Mutating a minibinder against an archaeal ribonucleoprotein

The target is a ribonucleoprotein, or possibly one domain of it, from the TACK group of archaea. The binding site spans a helix and neighboring strands and loops, with hydrophobic side chains bordered by charged ones.

Target sequence: MQNLKPFQIETGKKPMEELLKLIGSPVLVKLKNGMSYKGNLVKIDNYMNIYLQNAEEYDDNEKQIASYGDIIIRGNNILYVINPSLA

Starting binder, a helical minibinder of 94 residues: DESSAEKKFKLIILFFFWKLANFLEENGGELSEEEREEILEEFREVLRDAKKRFPNPPSRERFEELFEFFFGDSEEFRELYEELKEIYEEIMSQ

All structures and binding outcomes here are computed, not measured. Each mutant is made from, and compared with, the working design, meaning the best binder so far. Mutations are always in the binder, and the residues they contact belong to the target.

Mutant 1 is Lys10Leu/Val46Ala. Lys10, in the binder's first helix, grazes target Glu18, while Val46, in the second, rests on Leu79. Is the mutant weaker or stronger?

Prediction: Neither. The binder shifts, Leu10 leans on Glu18, and Ala46 still reaches Leu79, which may be why the smaller side chain is tolerated.

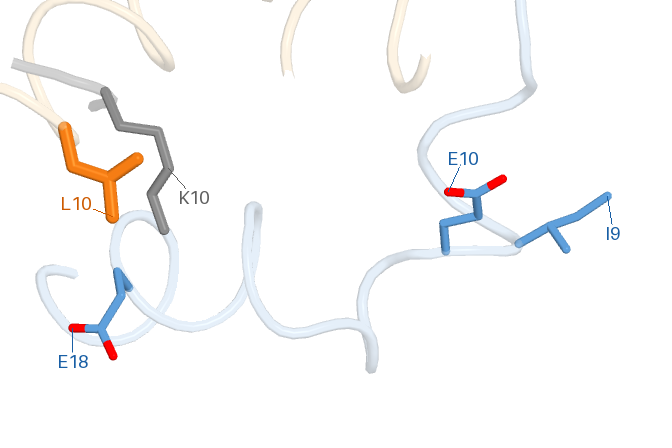
Lys10Leu near target Ile9, Glu10 and Glu18, with the old side chain gray, the new one orange and target residues blue. Dashes in these pictures mark polar contacts in a single prediction; the text follows the consensus of the predictions, so the two can differ.

Mutant 2 is Lys8Ala/Leu66Ala. Lys8 touches target Ile82 and Pro84 and hydrogen-bonds to the Leu86 backbone. Leu66, in the third helix, meets Phe7. Is this a gain-of-binding variant?

Prediction: No, binding is neutral. Ala8 touches Leu86 and Ala66 loses contact. As the binder resettles, its Trp18 picks up target Phe7, perhaps compensating.

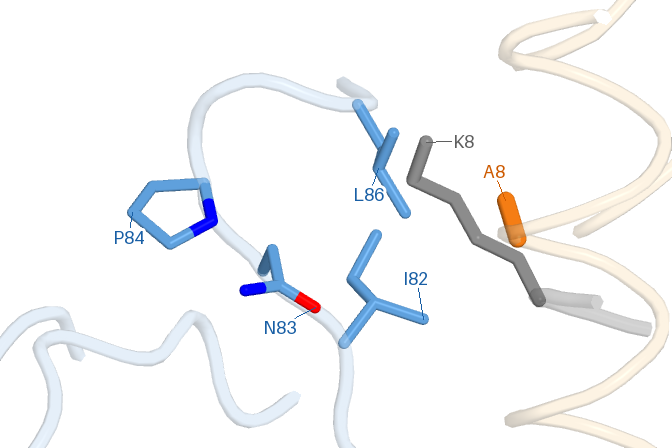
Lys8Ala beside target Ile82, Asn83, Pro84 and Leu86.

Mutant 3 is Leu11Tyr/Glu42His. Leu11 lies against Glu18 and Leu19 of the target helix, and Glu42 forms a salt bridge with Lys32. Does binding get worse or better?

Prediction: Better, most likely. The binder moves, Tyr11 reaches Leu22, Ile82 and Leu86, and His42 trades the salt bridge for a hydrogen bond to the Leu79 backbone. The larger ring may cover more hydrophobic surface, though either mutation could be responsible. This becomes the working design.

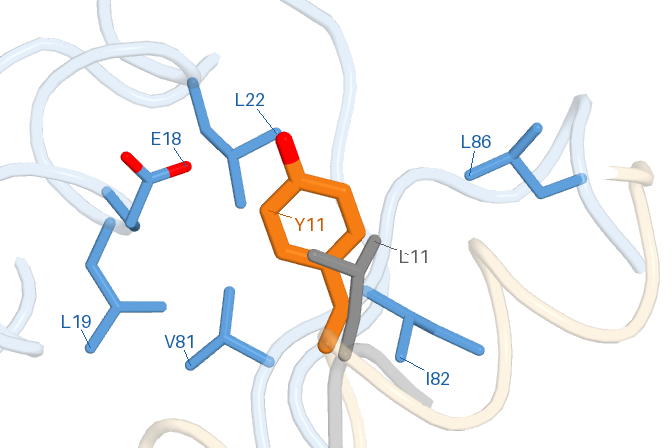
Leu11Tyr among target Glu18, Leu19, Leu22, Ile82 and Leu86, with the old binder laid onto the new pose.

Mutant 4 is Phe15Val/Leu24Ile/Phe70Leu. Phe15 sits against target Met48, Ile78 and Tyr80, and Leu24 brushes Phe7. Phe70 covers Lys13, Lys14, Pro15 and Glu18, its backbone bonded to Thr11. Would these mutations help or hurt?

Prediction: Hurt, badly. Val15 keeps hydrophobic neighbors but loses Met48, Ile24 only skims Pro6, and Leu70 retains just Lys14 and Pro15. Replacing two rings with smaller groups probably leaves the interface underfilled.

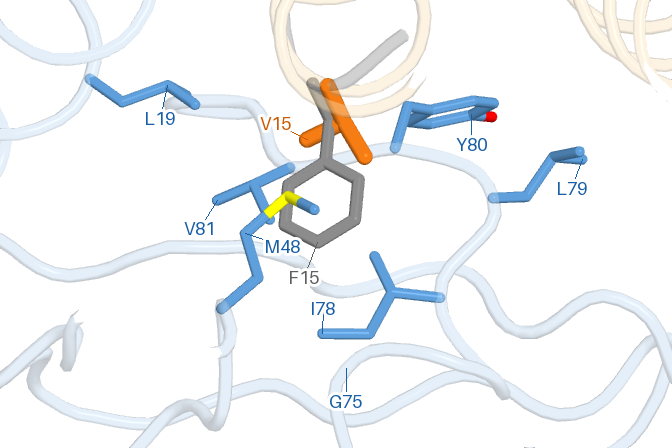
Phe15Val near target Leu19, Met48, Ile78, Tyr80 and Val81.

Mutant 5 is Arg62Leu/Phe69Tyr, both in the third helix. Arg62 has no lasting target contact, and Phe69 touches Lys13. Would this make the binder worse or better?

Prediction: Much worse. Leu62 stays clear of the target and Tyr69 moves to Pro15. The binder shifts, parting its Leu14 and Phe17 from the target helix, but the contacts do not explain so large a loss.

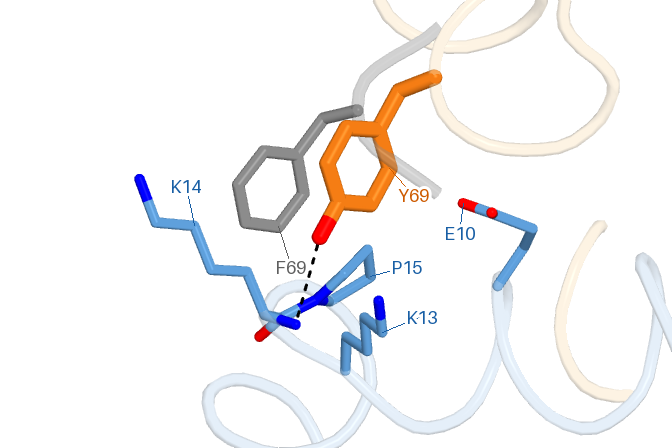
Phe69Tyr near target Glu10, Lys13, Lys14 and Pro15.

Mutant 6 is Glu25Ala/Asp49Asn. Glu25 lightly touches target Phe7, Ile9 and Lys14. Asp49 makes a salt bridge with Lys30 and a hydrogen bond with Tyr80. Does this pair strengthen the binder's hold?

Prediction: No, binding gets far weaker. Ala25 loses contact and Asn49 touches only Leu79. Asparagine has aspartate's shape without its charge, so the broken salt bridge is a plausible cause, though Glu25Ala may contribute.

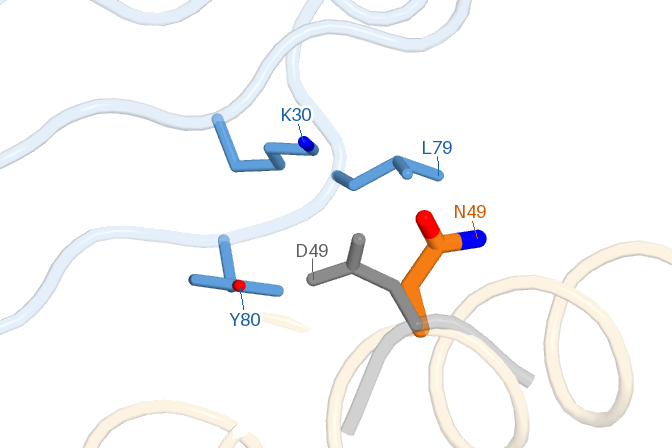
Asp49Asn beside target Lys30, Leu79 and Tyr80.

Mutant 7 is Glu45Asp/Phe70Met. Glu45 just reaches target Lys32 and Leu79, while Phe70 spreads across the start of the target helix. Weaker or stronger?

Prediction: Weaker. Asp45 remains marginal, and Met70 holds only Pro15, without the backbone bond to Thr11. A flexible chain may be a poor substitute for a broad, flat ring.

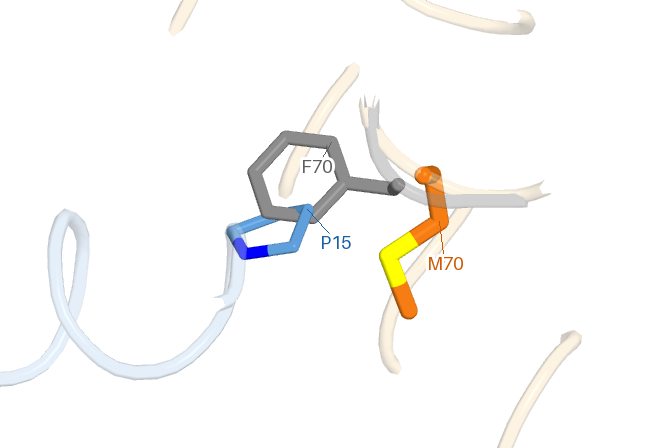
Phe70Met by target Pro15, with the old binder laid onto the new pose.

Mutant 8 is Tyr11Trp/Glu68His. Tyr11 contacts target Leu22, Ile82 and Leu86, and Glu68 grazes Thr11. Should this count as a gain-of-binding variant?

Prediction: No, it loses a great deal of binding. Trp11 keeps Ile82 but exchanges Leu22 and Leu86 for Glu18 and Leu19. His68 makes no stable contact, and binder His42 loses its hydrogen bond. Tryptophan may be too bulky to sit where tyrosine does.

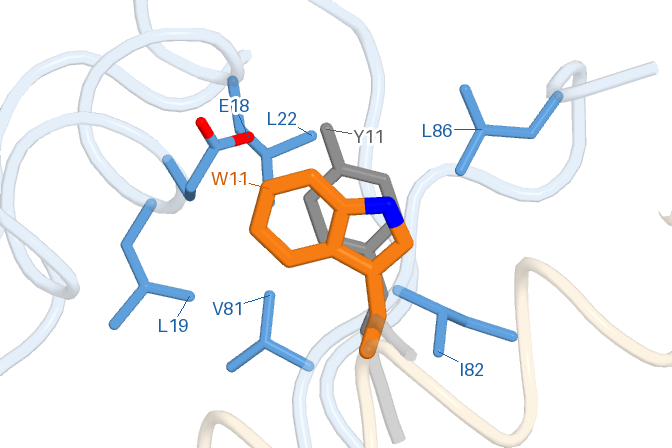
Tyr11Trp among target Glu18, Leu19, Leu22, Ile82 and Leu86.

Mutant 9 is Leu14Glu/Glu45Tyr/Phe70Asp. Leu14 rests on target Pro15, Glu18 and Leu19, Glu45 sits at the rim near Lys32, and Phe70 also lies over Pro15. Does binding get worse or better?

Prediction: Far worse, most likely. The binder shifts, Glu14 moves to Ile9, and Asp70 merely brushes the target's N-terminal stretch. Tyr45 settles on Lys32 and Leu79 and bonds to the Gly34 backbone. That probably cannot offset putting two acids where hydrophobic groups lay beside the acidic Glu18.

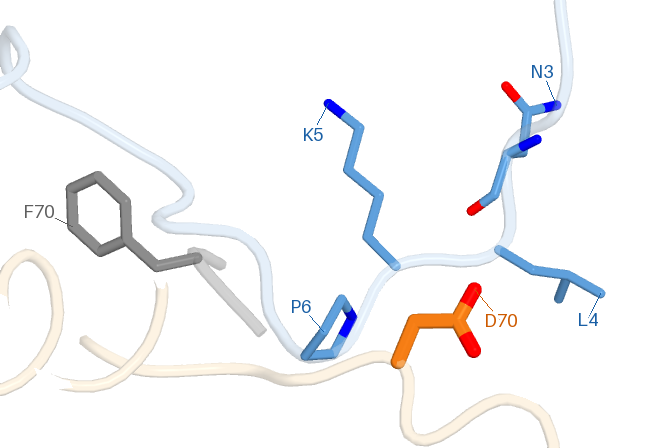
Phe70Asp near target Asn3, Leu4, Lys5 and Pro6, with the old binder laid onto the new pose.

Mutant 10 is Lys8Asn/Phe15Tyr/Trp18Lys, all in the first helix. Lys8 now touches target Ala87. Phe15 meets Met48, Ile78 and Tyr80, and Trp18 covers Met16, Leu19, Ile44 and Met48. Would these changes help or hurt?

Prediction: Help. Tyr15 nestles among Leu19, Met48, Ile50, Ile78 and Val81 and hydrogen-bonds to the Met48 backbone. Asn8 touches Ile82 and bonds to the Asn83 backbone, while Lys18 keeps Met16 and Met48. Tyrosine may suit this pocket by pairing a ring with a hydroxyl that can find a partner, but no mutation is tested alone. All three join the working design.

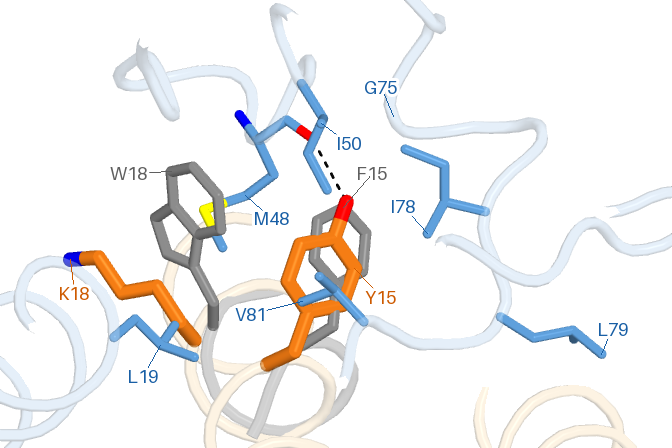
Phe15Tyr and Trp18Lys with target Leu19, Met48, Ile50, Ile78 and Val81.

Mutant 11 is Lys7Gln/Val46Ile. Lys7 leans on target Leu86, and Val46 on Leu79. Would the binder be worse or better?

Prediction: Neither better nor worse. Both new residues keep the same partners, suggesting that the charge at position 7 matters little.

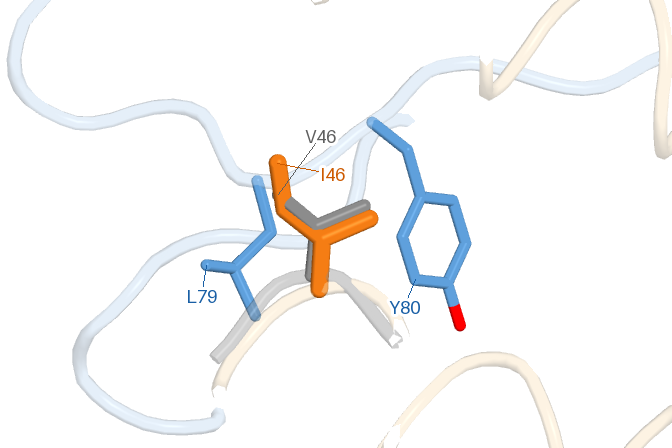
Val46Ile beside target Leu79 and Tyr80.

Mutant 12 is Ser4Ala/Val46Ile. Ser4, near the binder's tip, touches target Leu86, and Val46 again starts on Leu79. Does this strengthen the hold?

Prediction: No, binding stays roughly where it was. Both contacts persist. The serine hydroxyl has no target partner in the working design, so it is probably dispensable.

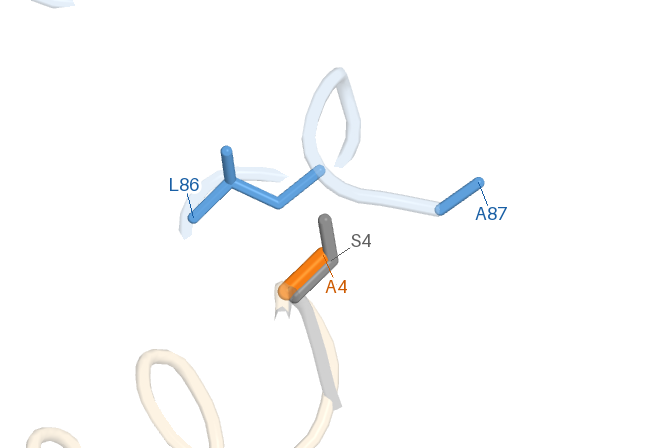
Ser4Ala beside target Leu86 and Ala87.

Mutant 13 is His42Glu/Val46Ile/Arg53His. His42 and Val46 both touch target Leu79. Arg53 lies on Leu28, Tyr80 and Ile82, hydrogen-bonds to Tyr80 and pairs with Glu62, but sits near the like-charged Lys30. Weaker or stronger?

Prediction: Neither. Glu42 regains its salt bridge with Lys32, and Ile46 stays on Leu79. His53 keeps Ile82 and the Tyr80 bond, shedding both the Glu62 attraction and the Lys30 repulsion. These trades may cancel.

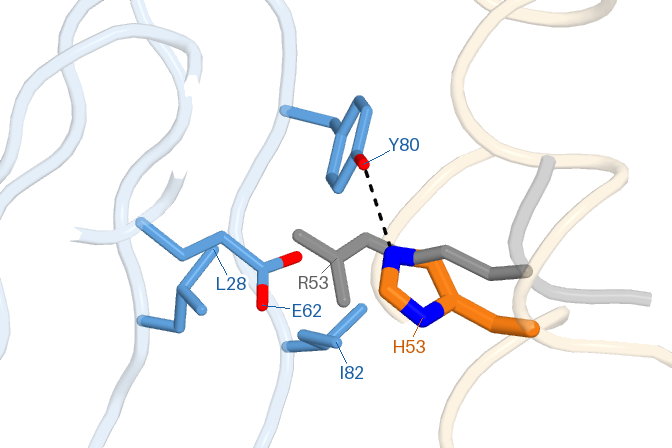
Arg53His near target Leu28, Glu62, Tyr80 and Ile82.

Mutant 14 is Val46Ile/Ile87Val. Val46 touches target Leu79, while Ile87, in the fourth helix, has no regular target contact. Is this a gain-of-binding variant?

Prediction: No, binding is neutral. Val87 stays off the interface, and binder His42 slips away from Leu79. Ile46 finds no new partner, so its extra carbon seems to add little.

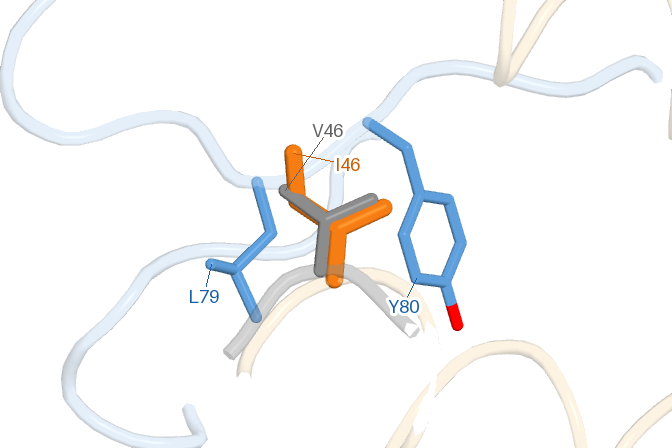
Val46Ile next to target Leu79 and Tyr80.

Mutant 15 is Ser4Trp/Tyr15Gly/Lys18Trp. Ser4 touches target Leu86, Tyr15 fills the pocket by Met48, and Lys18 lies across Met16 and Met48. Does binding get worse or better?

Prediction: Much worse, most likely. Trp4 reaches Asn83, Pro84 and Ser85, and Trp18 spreads over Met16, Leu19 and Ile44 through Asn46. Gly15, however, hardly touches Leu19 and Met48. Glycine empties the pocket and tends to destabilize helices, which probably outweighs the added contacts.

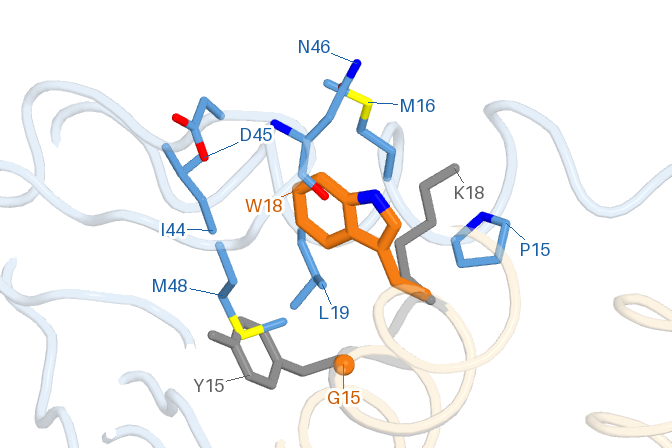
Lys18Trp and Tyr15Gly near target Met16, Leu19, Ile44, Asn46 and Met48.

Mutant 16 is Arg60Pro/Phe69Tyr. Arg60 makes no sustained target contact, and Phe69 now rests on Lys14 and Glu18. Would this help or hurt?

Prediction: Neither, really. Pro60 stays clear, while Tyr69 adds Pro15 and a hydrogen bond to the Lys14 backbone. Binder Tyr15 loses Leu19. Since tyrosine is tolerated here, the loss in mutant 5 may reflect Arg62Leu or that earlier design's different fit.

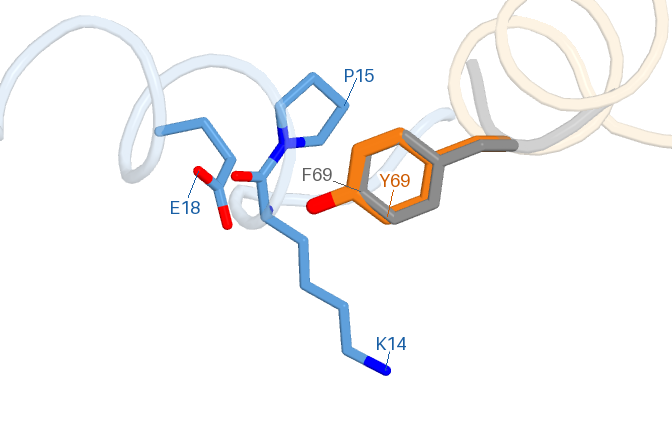
Phe69Tyr beside target Lys14, Pro15 and Glu18.

The best design overall is mutant 10, which carries Lys8Asn/Leu11Tyr/Phe15Tyr/Trp18Lys/Glu42His relative to the start. It is predicted to bind far better than the starting binder, with a confidently modelled interface.

Final binder: DESSAEKNFKYIILYFFKKLANFLEENGGELSEEEREEILEHFREVLRDAKKRFPNPPSRERFEELFEFFFGDSEEFRELYEELKEIYEEIMSQ

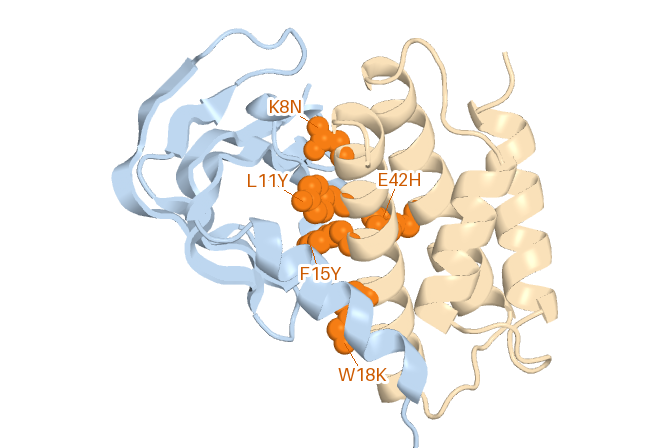
The final complex, with the target pale blue, the binder pale orange and side chains that differ from the start as orange spheres.

So what does this target want? Because mutations came in groups, each preference is an inference. The predictions favor a first helix that supplies tyrosine at binder position 15, filling the pocket by target Met48 and bonding to its backbone, and tyrosine at 11 against target Leu19 and Leu22. They also favor a hydrophobic residue at 14 and phenylalanine at 70 over target Pro15, plus aspartate at 49 facing target Lys30 and Tyr80. Asn8 and Lys18 fit alongside these, while binder positions 4, 7, 42, 46 and 53 tolerate some variation.

The predictions argue against small side chains at binder position 15, tryptophan at 11, acids at 14 or 70, giving up the ring at 70, and neutralizing Asp49.